# Shaping a Nanobody Against a Shewanella Orphan Protein

A leucine projected from a helix of the target, an orphan protein from Shewanella, into a cluster of hydrophobic side chains on the starting nanobody. All structures and binding outcomes described here were computed rather than measured.

Target sequence: MNEQQMQLTLLARLEPGCLGPDGLSHIAAFCALAQRSVQALAPGVCQWRLEPRLDKTLPELEFSIANRQLSREQADRYLELFDLEIDSLEERFHTKIAQLINQFLARQG

Starting nanobody: QVQLVESGGGLVQPGGSLRLSCAASGFTLDNYIVAWFRQAPGKEREGVSWLDVEDGSKTYVDSVKDRFTISRHNANNTVYLQMNMLKPEDTAIYYCAAIDMGRIETSPTLDYYWGQGTQVTVSS

Predicted complex (target, then binder):
Amino acid sequence: MNEQQMQLTLLARLEPGCLGPDGLSHIAAFCALAQRSVQALAPGVCQWRLEPRLDKTLPELEFSIANRQLSREQADRYLELFDLEIDSLEERFHTKIAQLINQFLARQG
Amino acid sequence: QVQLVESGGGLVQPGGSLRLSCAASGFTLDNYIVAWFRQAPGKEREGVSWLDVEDGSKTYVDSVKDRFTISRHNANNTVYLQMNMLKPEDTAIYYCAAIDMGRIETSPTLDYYWGQGTQVTVSS
């Protein structure tokens, strides 16, 4: 509520195949849970939204601030205001997602 | 010359008030987001308040909500941060930034201007 207008929104799309052959049936619930976990990445600066990547023509990451879409370069410039870098942030994001995927797969048995 | 200049900082007792100014020269704030940041010693820089100059929408971090008010005076190209009920934890250097939202679709980057900062000290 209080932080969304100042935050860089990162919309990340995840491939259902990352969850195995039945990934399509699980990907929406996975994105909802993973979204809560990744909010700890750059809290107060970034707002993460996760959704399934069902249309492969859509990018894996989109950036916006104040409902205005930004390019990756523009997002990186915005992050510089907070002494952050997009490449480093994306690496942390992918590391966290990989951990959550492994936890999901382990629970599936 | 293009610049942002902050002013209005100073020493104040807890419960006091200060009004910070962010004056732009060499450009107009139309189509900018004007944001106040602060950085206390040993802490990371944090956003405090944001004003979308085009539509007038305003945002505050929770710790300053209901105590700080951001506003703009169109005639003098200046954004203000009214700070009431000041607390020792508000002590910091306060910076304003003007973020160019008007060139998002034509620029390969995101341009912004920073001020030099103004010190706010809240102490007994």
């Amino acid at each position: 509520m209080n932080e969304q207008q100042m935050q860089l929104t990162l919309l990340a799309r995840l491939e259902p195949g990352c969850l195995g052959p039945d990934g399509l049936s699980h990907i929406a619930a996975f994105c909802a849970l993973a979204q809560r976990s990744v909010q700890a990445l750059a809290p107060g600066v970034c707002q993460w939204r996760l959704e399934p990547r069902l249309d492969k023509t859509l990018p894996e990451l989109e950036f916006s601030i104040a409902n205005r879409q930004l390019s990756r370069e523009q997002a990186d410039r915005y992050l510089e205001l907070f002494d952050l870098e997009i490449d480093s942030l994306e690496e942390r994001f992918h590391t966290k997602i990989a951990q959550l995927i492994n936890q999901f797969l382990a629970r599936q048995g | 010359q293009v610049q942002l200049v902050e002013s209005g900082g100073g020493l104040v007792q807890p419960g006091g008030s200060l009004r910070l100014s962010c004056a732009a020269s060499g450009f107009t704030l139309d189509n900018y987001i004007v944001a106040w940041f602060r950085q206390a010693p040993g802490k990371e820089r944090e956003g405090v308040s944001w004003l979308d100059v085009e539509d007038g929408s305003k945002t505050y971090v929770d710790s300053v909500k209901d105590r700080f008010t951001i506003s703009r005076h169109n005639a003098n190209n200046t954004v203000y941060l009214q700070m009431n009920m000041l607390k020792p934890e508000d002590t910091a250097i306060y910076y304003c930034a003007a973020i160019d939202m008007g060139r998002i679709e034509t620029s390969p980057t995101l341009d912004y201007y920073w001020g030099q900062g103004t010190q706010v000290t809240v102490s007994s």

Numbering is sequential along each chain and follows no antibody scheme. The leucine was target Leu81, surrounded by binder Phe37, Ile99, Tyr112 and Trp114. Of the nanobody's three binding loops (CDRs), CDR3 ran along that helix, while CDR2 met target Met6.

## Trial 1: p.Lys58Thr

Carrying p.Lys58Thr, the modelled complex appeared more stable than the starting one. Neither lysine nor threonine at this CDR2 position made lasting contact with the target, so the contacts did not explain the gain. The replacement was kept.

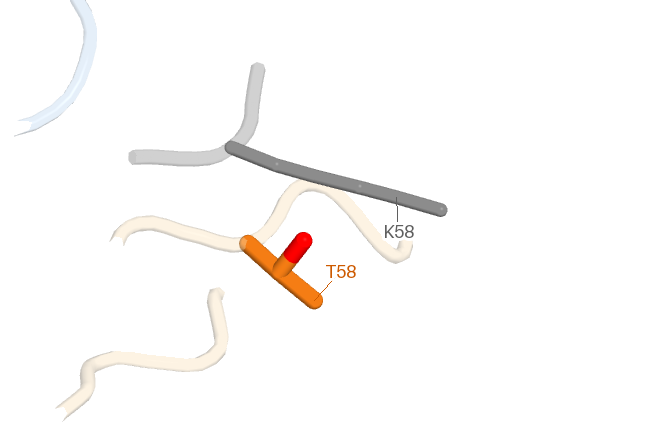
The p.Lys58Thr site, with no target residue near enough to draw; close-ups show old side chains in gray, new ones in orange and target residues in blue. Throughout, dashed lines are the polar contacts of just the one model drawn; the text goes by what most predictions agree on, which may be fewer bonds.

## Trial 2: p.Ile33Leu and p.Tyr112Arg

Computationally, the binder carrying p.Ile33Leu and p.Tyr112Arg bound far less favorably than the best design so far. In CDR1, Ile33 had rested against target Met6. In CDR3, Tyr112 had covered target Arg77 and Leu81 and hydrogen-bonded to the Arg77 backbone. The variant could not be placed reliably and was dropped, with neither replacement individually to blame on this evidence.

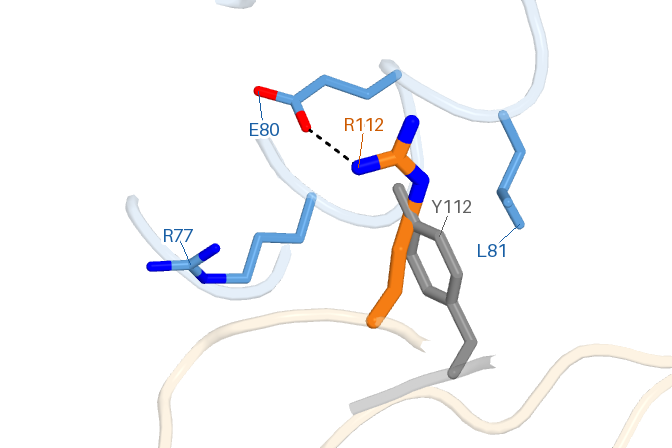
Replacement p.Tyr112Arg beside target Arg77, Glu80 and Leu81.

## Trial 3: p.Thr59Ile and p.Tyr112Arg

The affinity of the variant with p.Thr59Ile and p.Tyr112Arg was estimated to be far below that of the best design so far. Thr59 in CDR2 had touched target Met6, but no dependable structure emerged to show the new contacts. Both discarded pairs shared binder Arg112, which plausibly hurt by removing an aromatic ring and putting positive charge beside target Arg77.

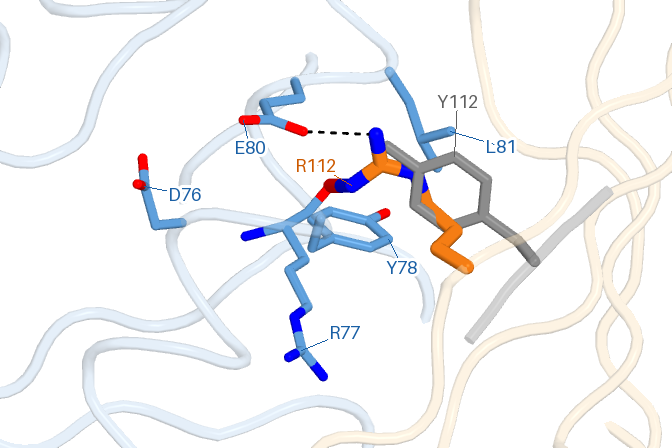
Replacement p.Tyr112Arg among target Asp76, Arg77, Tyr78, Glu80 and Leu81.

## Trial 4: p.Ile33Leu

With p.Ile33Leu alone, the binder's predicted hold tightened, and the replacement was carried forward. Leucine touched target Met6 as isoleucine had, while binder Thr59 gained a hydrogen bond to the Met6 backbone. Moving the side chain's branch outward may have let the neighboring residues settle. The result also pointed to p.Tyr112Arg as the liability in trial 2.

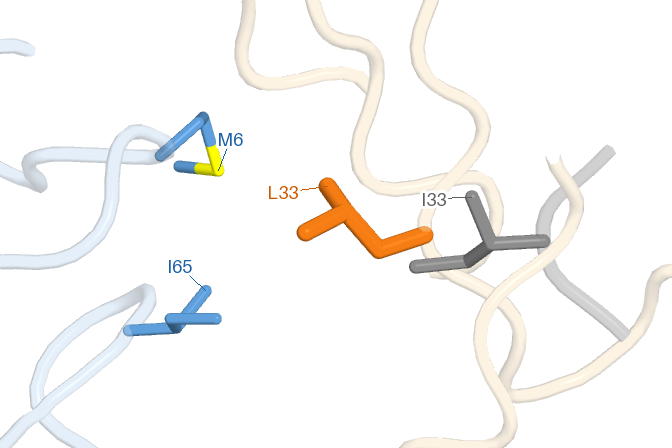
Replacement p.Ile33Leu near target Met6 and Ile65.

## Trial 5: p.Ile104Tyr

Replacement p.Ile104Tyr was predicted to be affinity-reducing and was not kept. Ile104 in CDR3 had lain against target Leu70, its backbone hydrogen-bonded to Gln74. Tyrosine exchanged both interactions for contact with target Arg68, and binder Tyr112 lost a hydrogen bond to target Arg77. The larger ring probably displaced the loop.

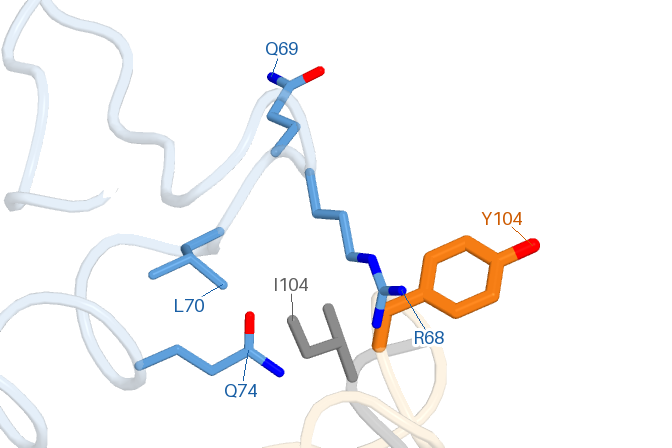
Replacement p.Ile104Tyr with target Arg68, Gln69, Leu70 and Gln74.

## Trial 6: p.Met101Tyr and p.Tyr112Gln

Carrying p.Met101Tyr and p.Tyr112Gln, the modelled complex appeared much less stable than the best design so far. Met101 in CDR3 had contacted target Ile65 and Arg68, bonding to the latter through its own backbone. Glutamine presumably could not cover target Arg77 and Leu81 as Tyr112 had, but the rejected variant had no trustworthy placement, and either replacement could have been responsible.

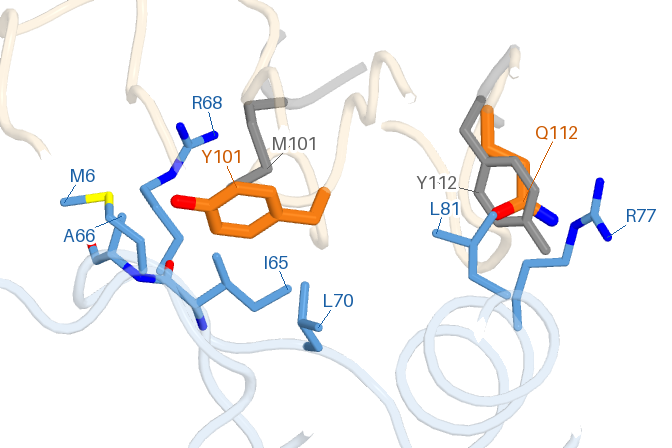
Replacements p.Met101Tyr and p.Tyr112Gln laid onto the earlier pose, with target residues including Ile65, Arg68, Arg77 and Leu81.

## Trial 7: p.Ile104Leu

Computationally, the p.Ile104Leu binder bound comparably to the best design so far, so Ile104 stayed. Leucine preserved the contact with target Leu70 and the backbone bond to Gln74, and also reached Arg68. An aliphatic side chain of the same size seemed to fit where tyrosine had not.

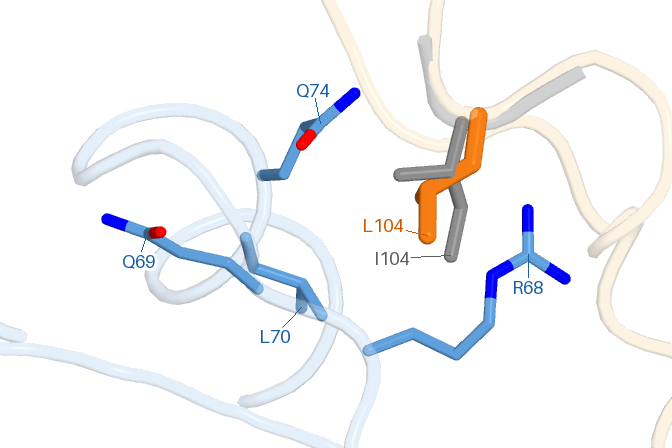
Replacement p.Ile104Leu with target Arg68, Gln69, Leu70 and Gln74.

## Trial 8: p.Leu110Asp

The p.Leu110Asp variant's estimated affinity was far lower than that of the best design so far. Leu110 in CDR3 had nestled among target Gln74, Arg77 and Tyr78, its backbone bonded to Arg77. The aspartate variant yielded no reliable arrangement and was discarded. Stripping water from a carboxylate likely cost more than the nearby arginine could repay.

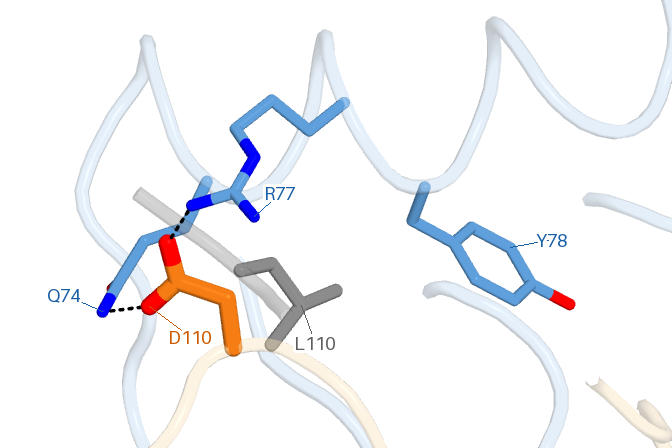
Replacement p.Leu110Asp beside target Gln74, Arg77 and Tyr78.

## Trial 9: p.Pro108Gly

With p.Pro108Gly, the predicted hold was essentially unchanged. This CDR3 proline only grazed target Glu73 and Gln74, and glycine grazed Glu73 alone, suggesting that the ring contributed little. Proline was retained.

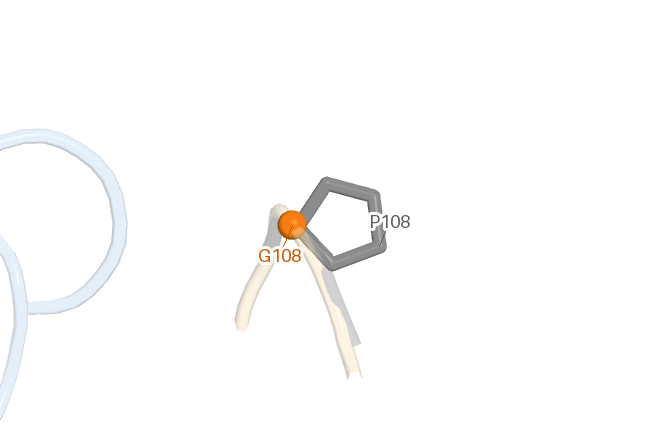
The p.Pro108Gly site, with no target residue near enough to draw.

## Trial 10: p.Leu33Pro

Replacement p.Leu33Pro was predicted to be strongly affinity-reducing, and leucine remained. Proline gave up the contact with target Met6. Binder Trp50 also lost its contact with target Gln7 and its hydrogen bond to Tyr78, and binder Thr59 lost its bond to Met6. Proline restricts the backbone and lacks an amide hydrogen, so it may have distorted the support for CDR2.

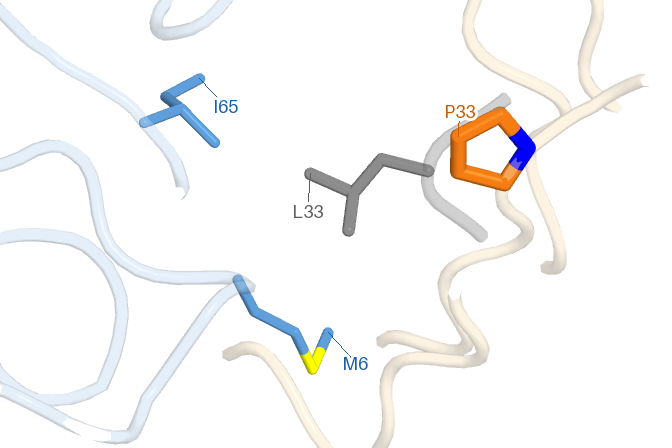
Replacement p.Leu33Pro near target Met6 and Ile65.

## Trial 11: p.Trp50Val

Carrying p.Trp50Val, the modelled complex appeared far less stable than the best design so far and was set aside. Trp50 in CDR2 had spanned target Met6 and Gln7 while hydrogen-bonding to Tyr78. Valine touched target Met6 and Phe82 but could not supply that bond. Binder Gly47, Thr59 and Ile99 also lost interactions with target Gly44, Met6 and Leu81, respectively, suggesting that the indole helped seat the whole nanobody.

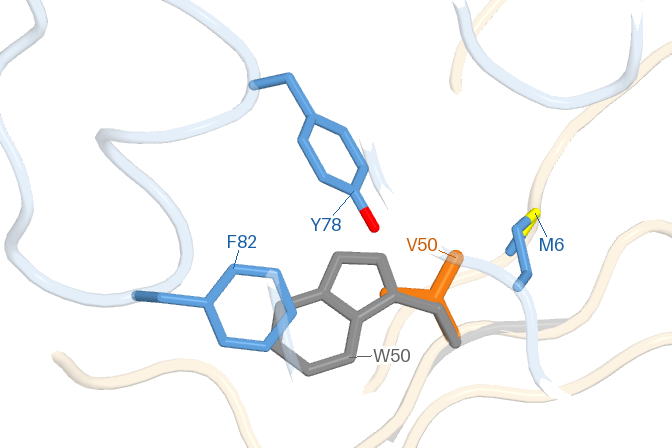
Replacement p.Trp50Val, with the old binder laid onto the new pose beside target Met6, Tyr78 and Phe82.

## Trial 12: p.Ser107Leu

Computationally, the p.Ser107Leu binder bound about as well as the best design so far. Both residues bonded to target Gln74 through the CDR3 backbone, which probably explained the tolerance. Binder Ile104 lost contact with target Leu70 at no evident cost. Serine stayed.

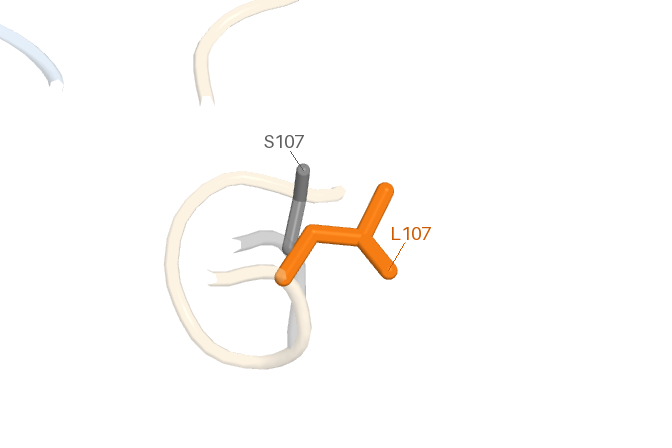
The p.Ser107Leu site, with no target residue near enough to draw.

## Trial 13: p.Met101Tyr and p.Ile104Pro

Affinity with p.Met101Tyr and p.Ile104Pro was estimated to be much lower than that of the best design so far, and neither was kept. The original residues had fastened CDR3 to target Ile65, Arg68, Leu70 and Gln74, whereas the variant's position was uncertain. Tyrosine may have crowded the site, or proline bent the loop; the trial could not separate them.

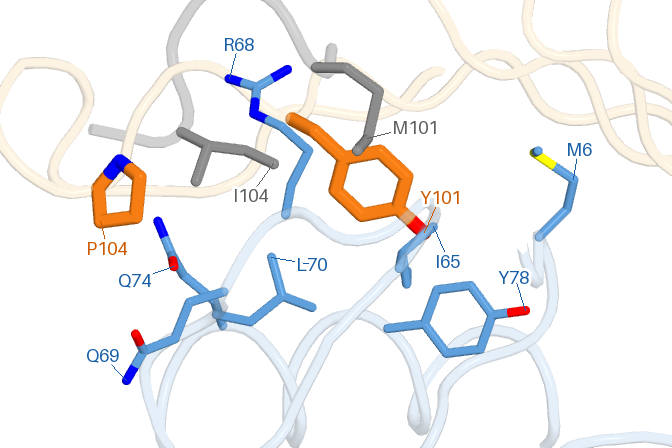
Replacements p.Met101Tyr and p.Ile104Pro laid onto the earlier pose, with target residues including Ile65, Arg68, Leu70 and Gln74.

## Trial 14: p.Leu33Phe and p.Pro108Leu

With p.Leu33Phe and p.Pro108Leu, the predicted hold stayed about the same, and the pair was not adopted. Phenylalanine kept the contact with target Met6 and added Ile65 and Ala66. Binder Leu108 remained peripheral, brushing target Ser71, Glu73 and Gln74. Broader contact brought no net benefit, although opposing effects could have cancelled.

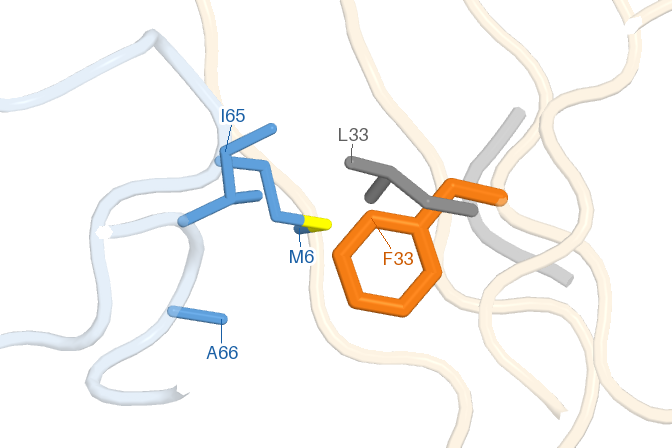
Replacement p.Leu33Phe near target Met6, Ile65 and Ala66.

## Trial 15: p.Asp52Tyr and p.Asp55Asn

Together, p.Asp52Tyr and p.Asp55Asn were predicted to be affinity-enhancing, and both were carried forward. In CDR2, Asp52 had scarcely reached target Gln4 and Met6, whereas tyrosine lay against Met6 and hydrogen-bonded to Arg68. Binder position 55 only skimmed target Gln4 before and after. Aromatic rings pair well with methionine, making tyrosine a plausible contributor, but neither replacement was tested alone.

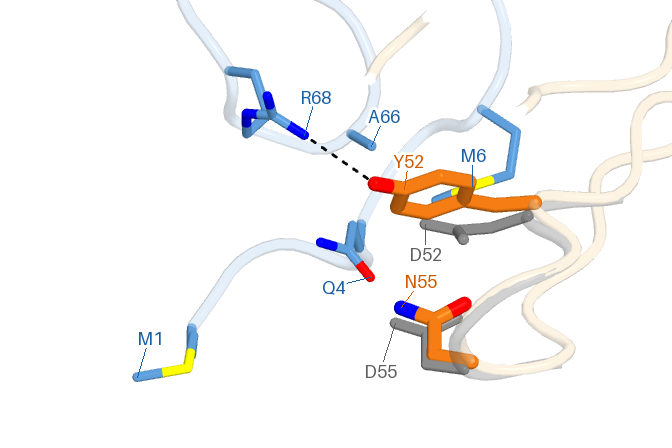
Replacements p.Asp52Tyr and p.Asp55Asn with target Met1, Gln4, Met6, Ala66 and Arg68.

## Trial 16: p.Ser107Tyr

Carrying p.Ser107Tyr, the modelled complex appeared about as stable as the best design so far, so serine remained. The backbone bond to target Gln74 again survived. Binder Tyr52 gained contact with target Ala66, and binder Ile104 shifted from target Leu70 to Arg68, without net effect.

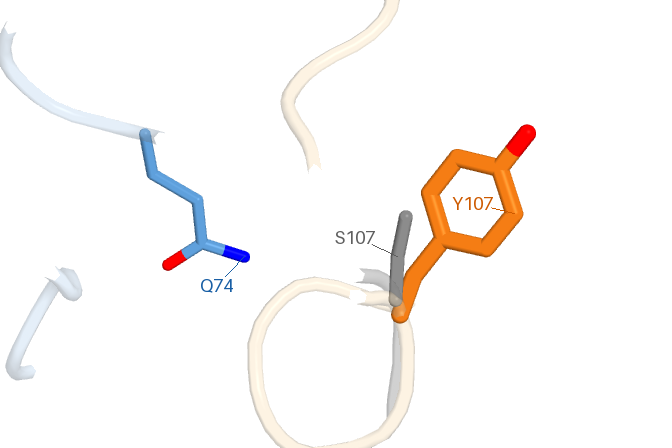
Replacement p.Ser107Tyr beside target Gln74.

## Trial 17: p.Trp50Leu

Computationally, the p.Trp50Leu binder bound far less favorably than the best design so far and was rejected. No convincing bound structure emerged. Like valine, leucine lacked the broad ring that met target Met6 and Gln7 and the donor for Tyr78, suggesting that hydrophobicity alone was insufficient.

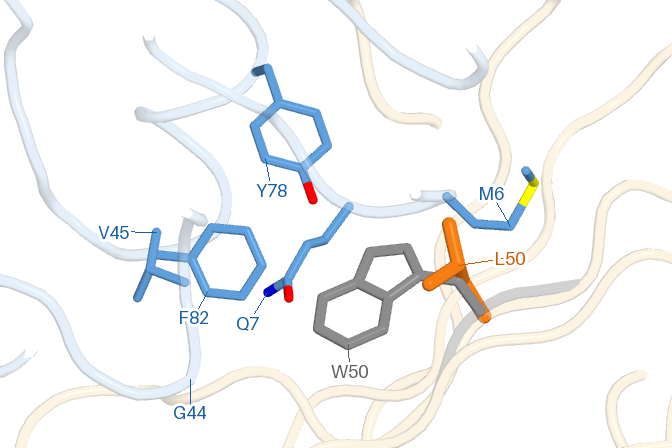
Replacement p.Trp50Leu laid onto the earlier pose, with target residues including Met6, Gln7, Tyr78 and Phe82.

## Trial 18: p.Leu110Tyr

The p.Leu110Tyr variant's estimated affinity fell far below that of the best design so far, and leucine was retained. Tyrosine kept the contacts with target Gln74 and Arg77 and added a hydrogen bond to the Gln74 backbone, but lost Tyr78. Binder Glu105 lost its salt bridge to target Arg68, while binder Thr109 and Tyr112 lost hydrogen bonds to target Gln74 and Arg77, respectively. The ring was probably too bulky to leave CDR3 seated.

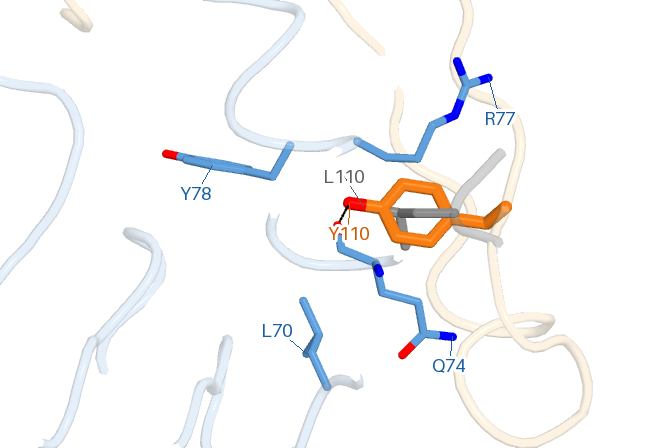
Replacement p.Leu110Tyr among target Leu70, Gln74, Arg77 and Tyr78.

## The final design

The best design overall combined p.Ile33Leu, p.Asp52Tyr, p.Asp55Asn and p.Lys58Thr. It was predicted to bind far better than the starting nanobody, with a confidently modelled interface.

Final nanobody: QVQLVESGGGLVQPGGSLRLSCAASGFTLDNYLVAWFRQAPGKEREGVSWLYVENGSTTYVDSVKDRFTISRHNANNTVYLQMNMLKPEDTAIYYCAAIDMGRIETSPTLDYYWGQGTQVTVSS

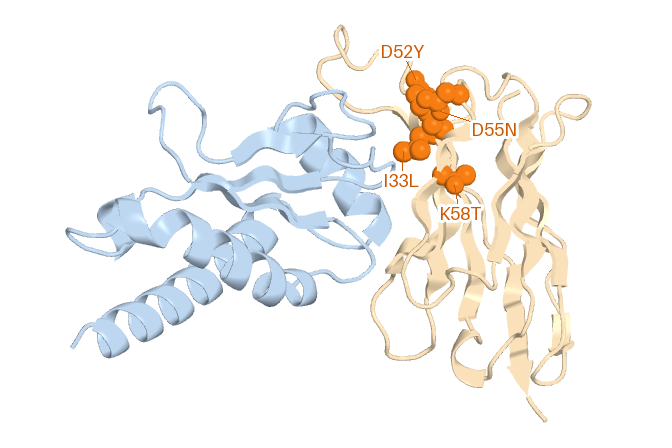
The whole final complex, with the target pale blue, the binder pale orange and side chains differing from the start as orange spheres.

## What this target wants from a binder

Around target Met6, the predictions favored tryptophan at binder position 50, leucine at 33 (phenylalanine was tolerated alongside Leu108), and Tyr52 together with Asn55. They also favored Thr58, for reasons the contacts left open.

Along the target helix, they favored medium-sized aliphatic side chains in CDR3: leucine at 110 and isoleucine or leucine at 104. Binder Met101 and Tyr112 seemed worth preserving, although both were changed only in pairs. Binder Phe37, Ile99 and Trp114 enclosed target Leu81, and binder Arg45 formed a salt bridge with target Asp83, but these positions went untested. Binder positions 107 and 108 accepted varied side chains.

The predictions disfavored proline at 33, smaller aliphatic residues at 50, tyrosine at 104, aspartate or tyrosine at 110, and probably arginine at 112. Overall, they favored refining the surface near target Met6 while preserving the hydrogen bonds from CDR3 to target Gln74 and Arg77.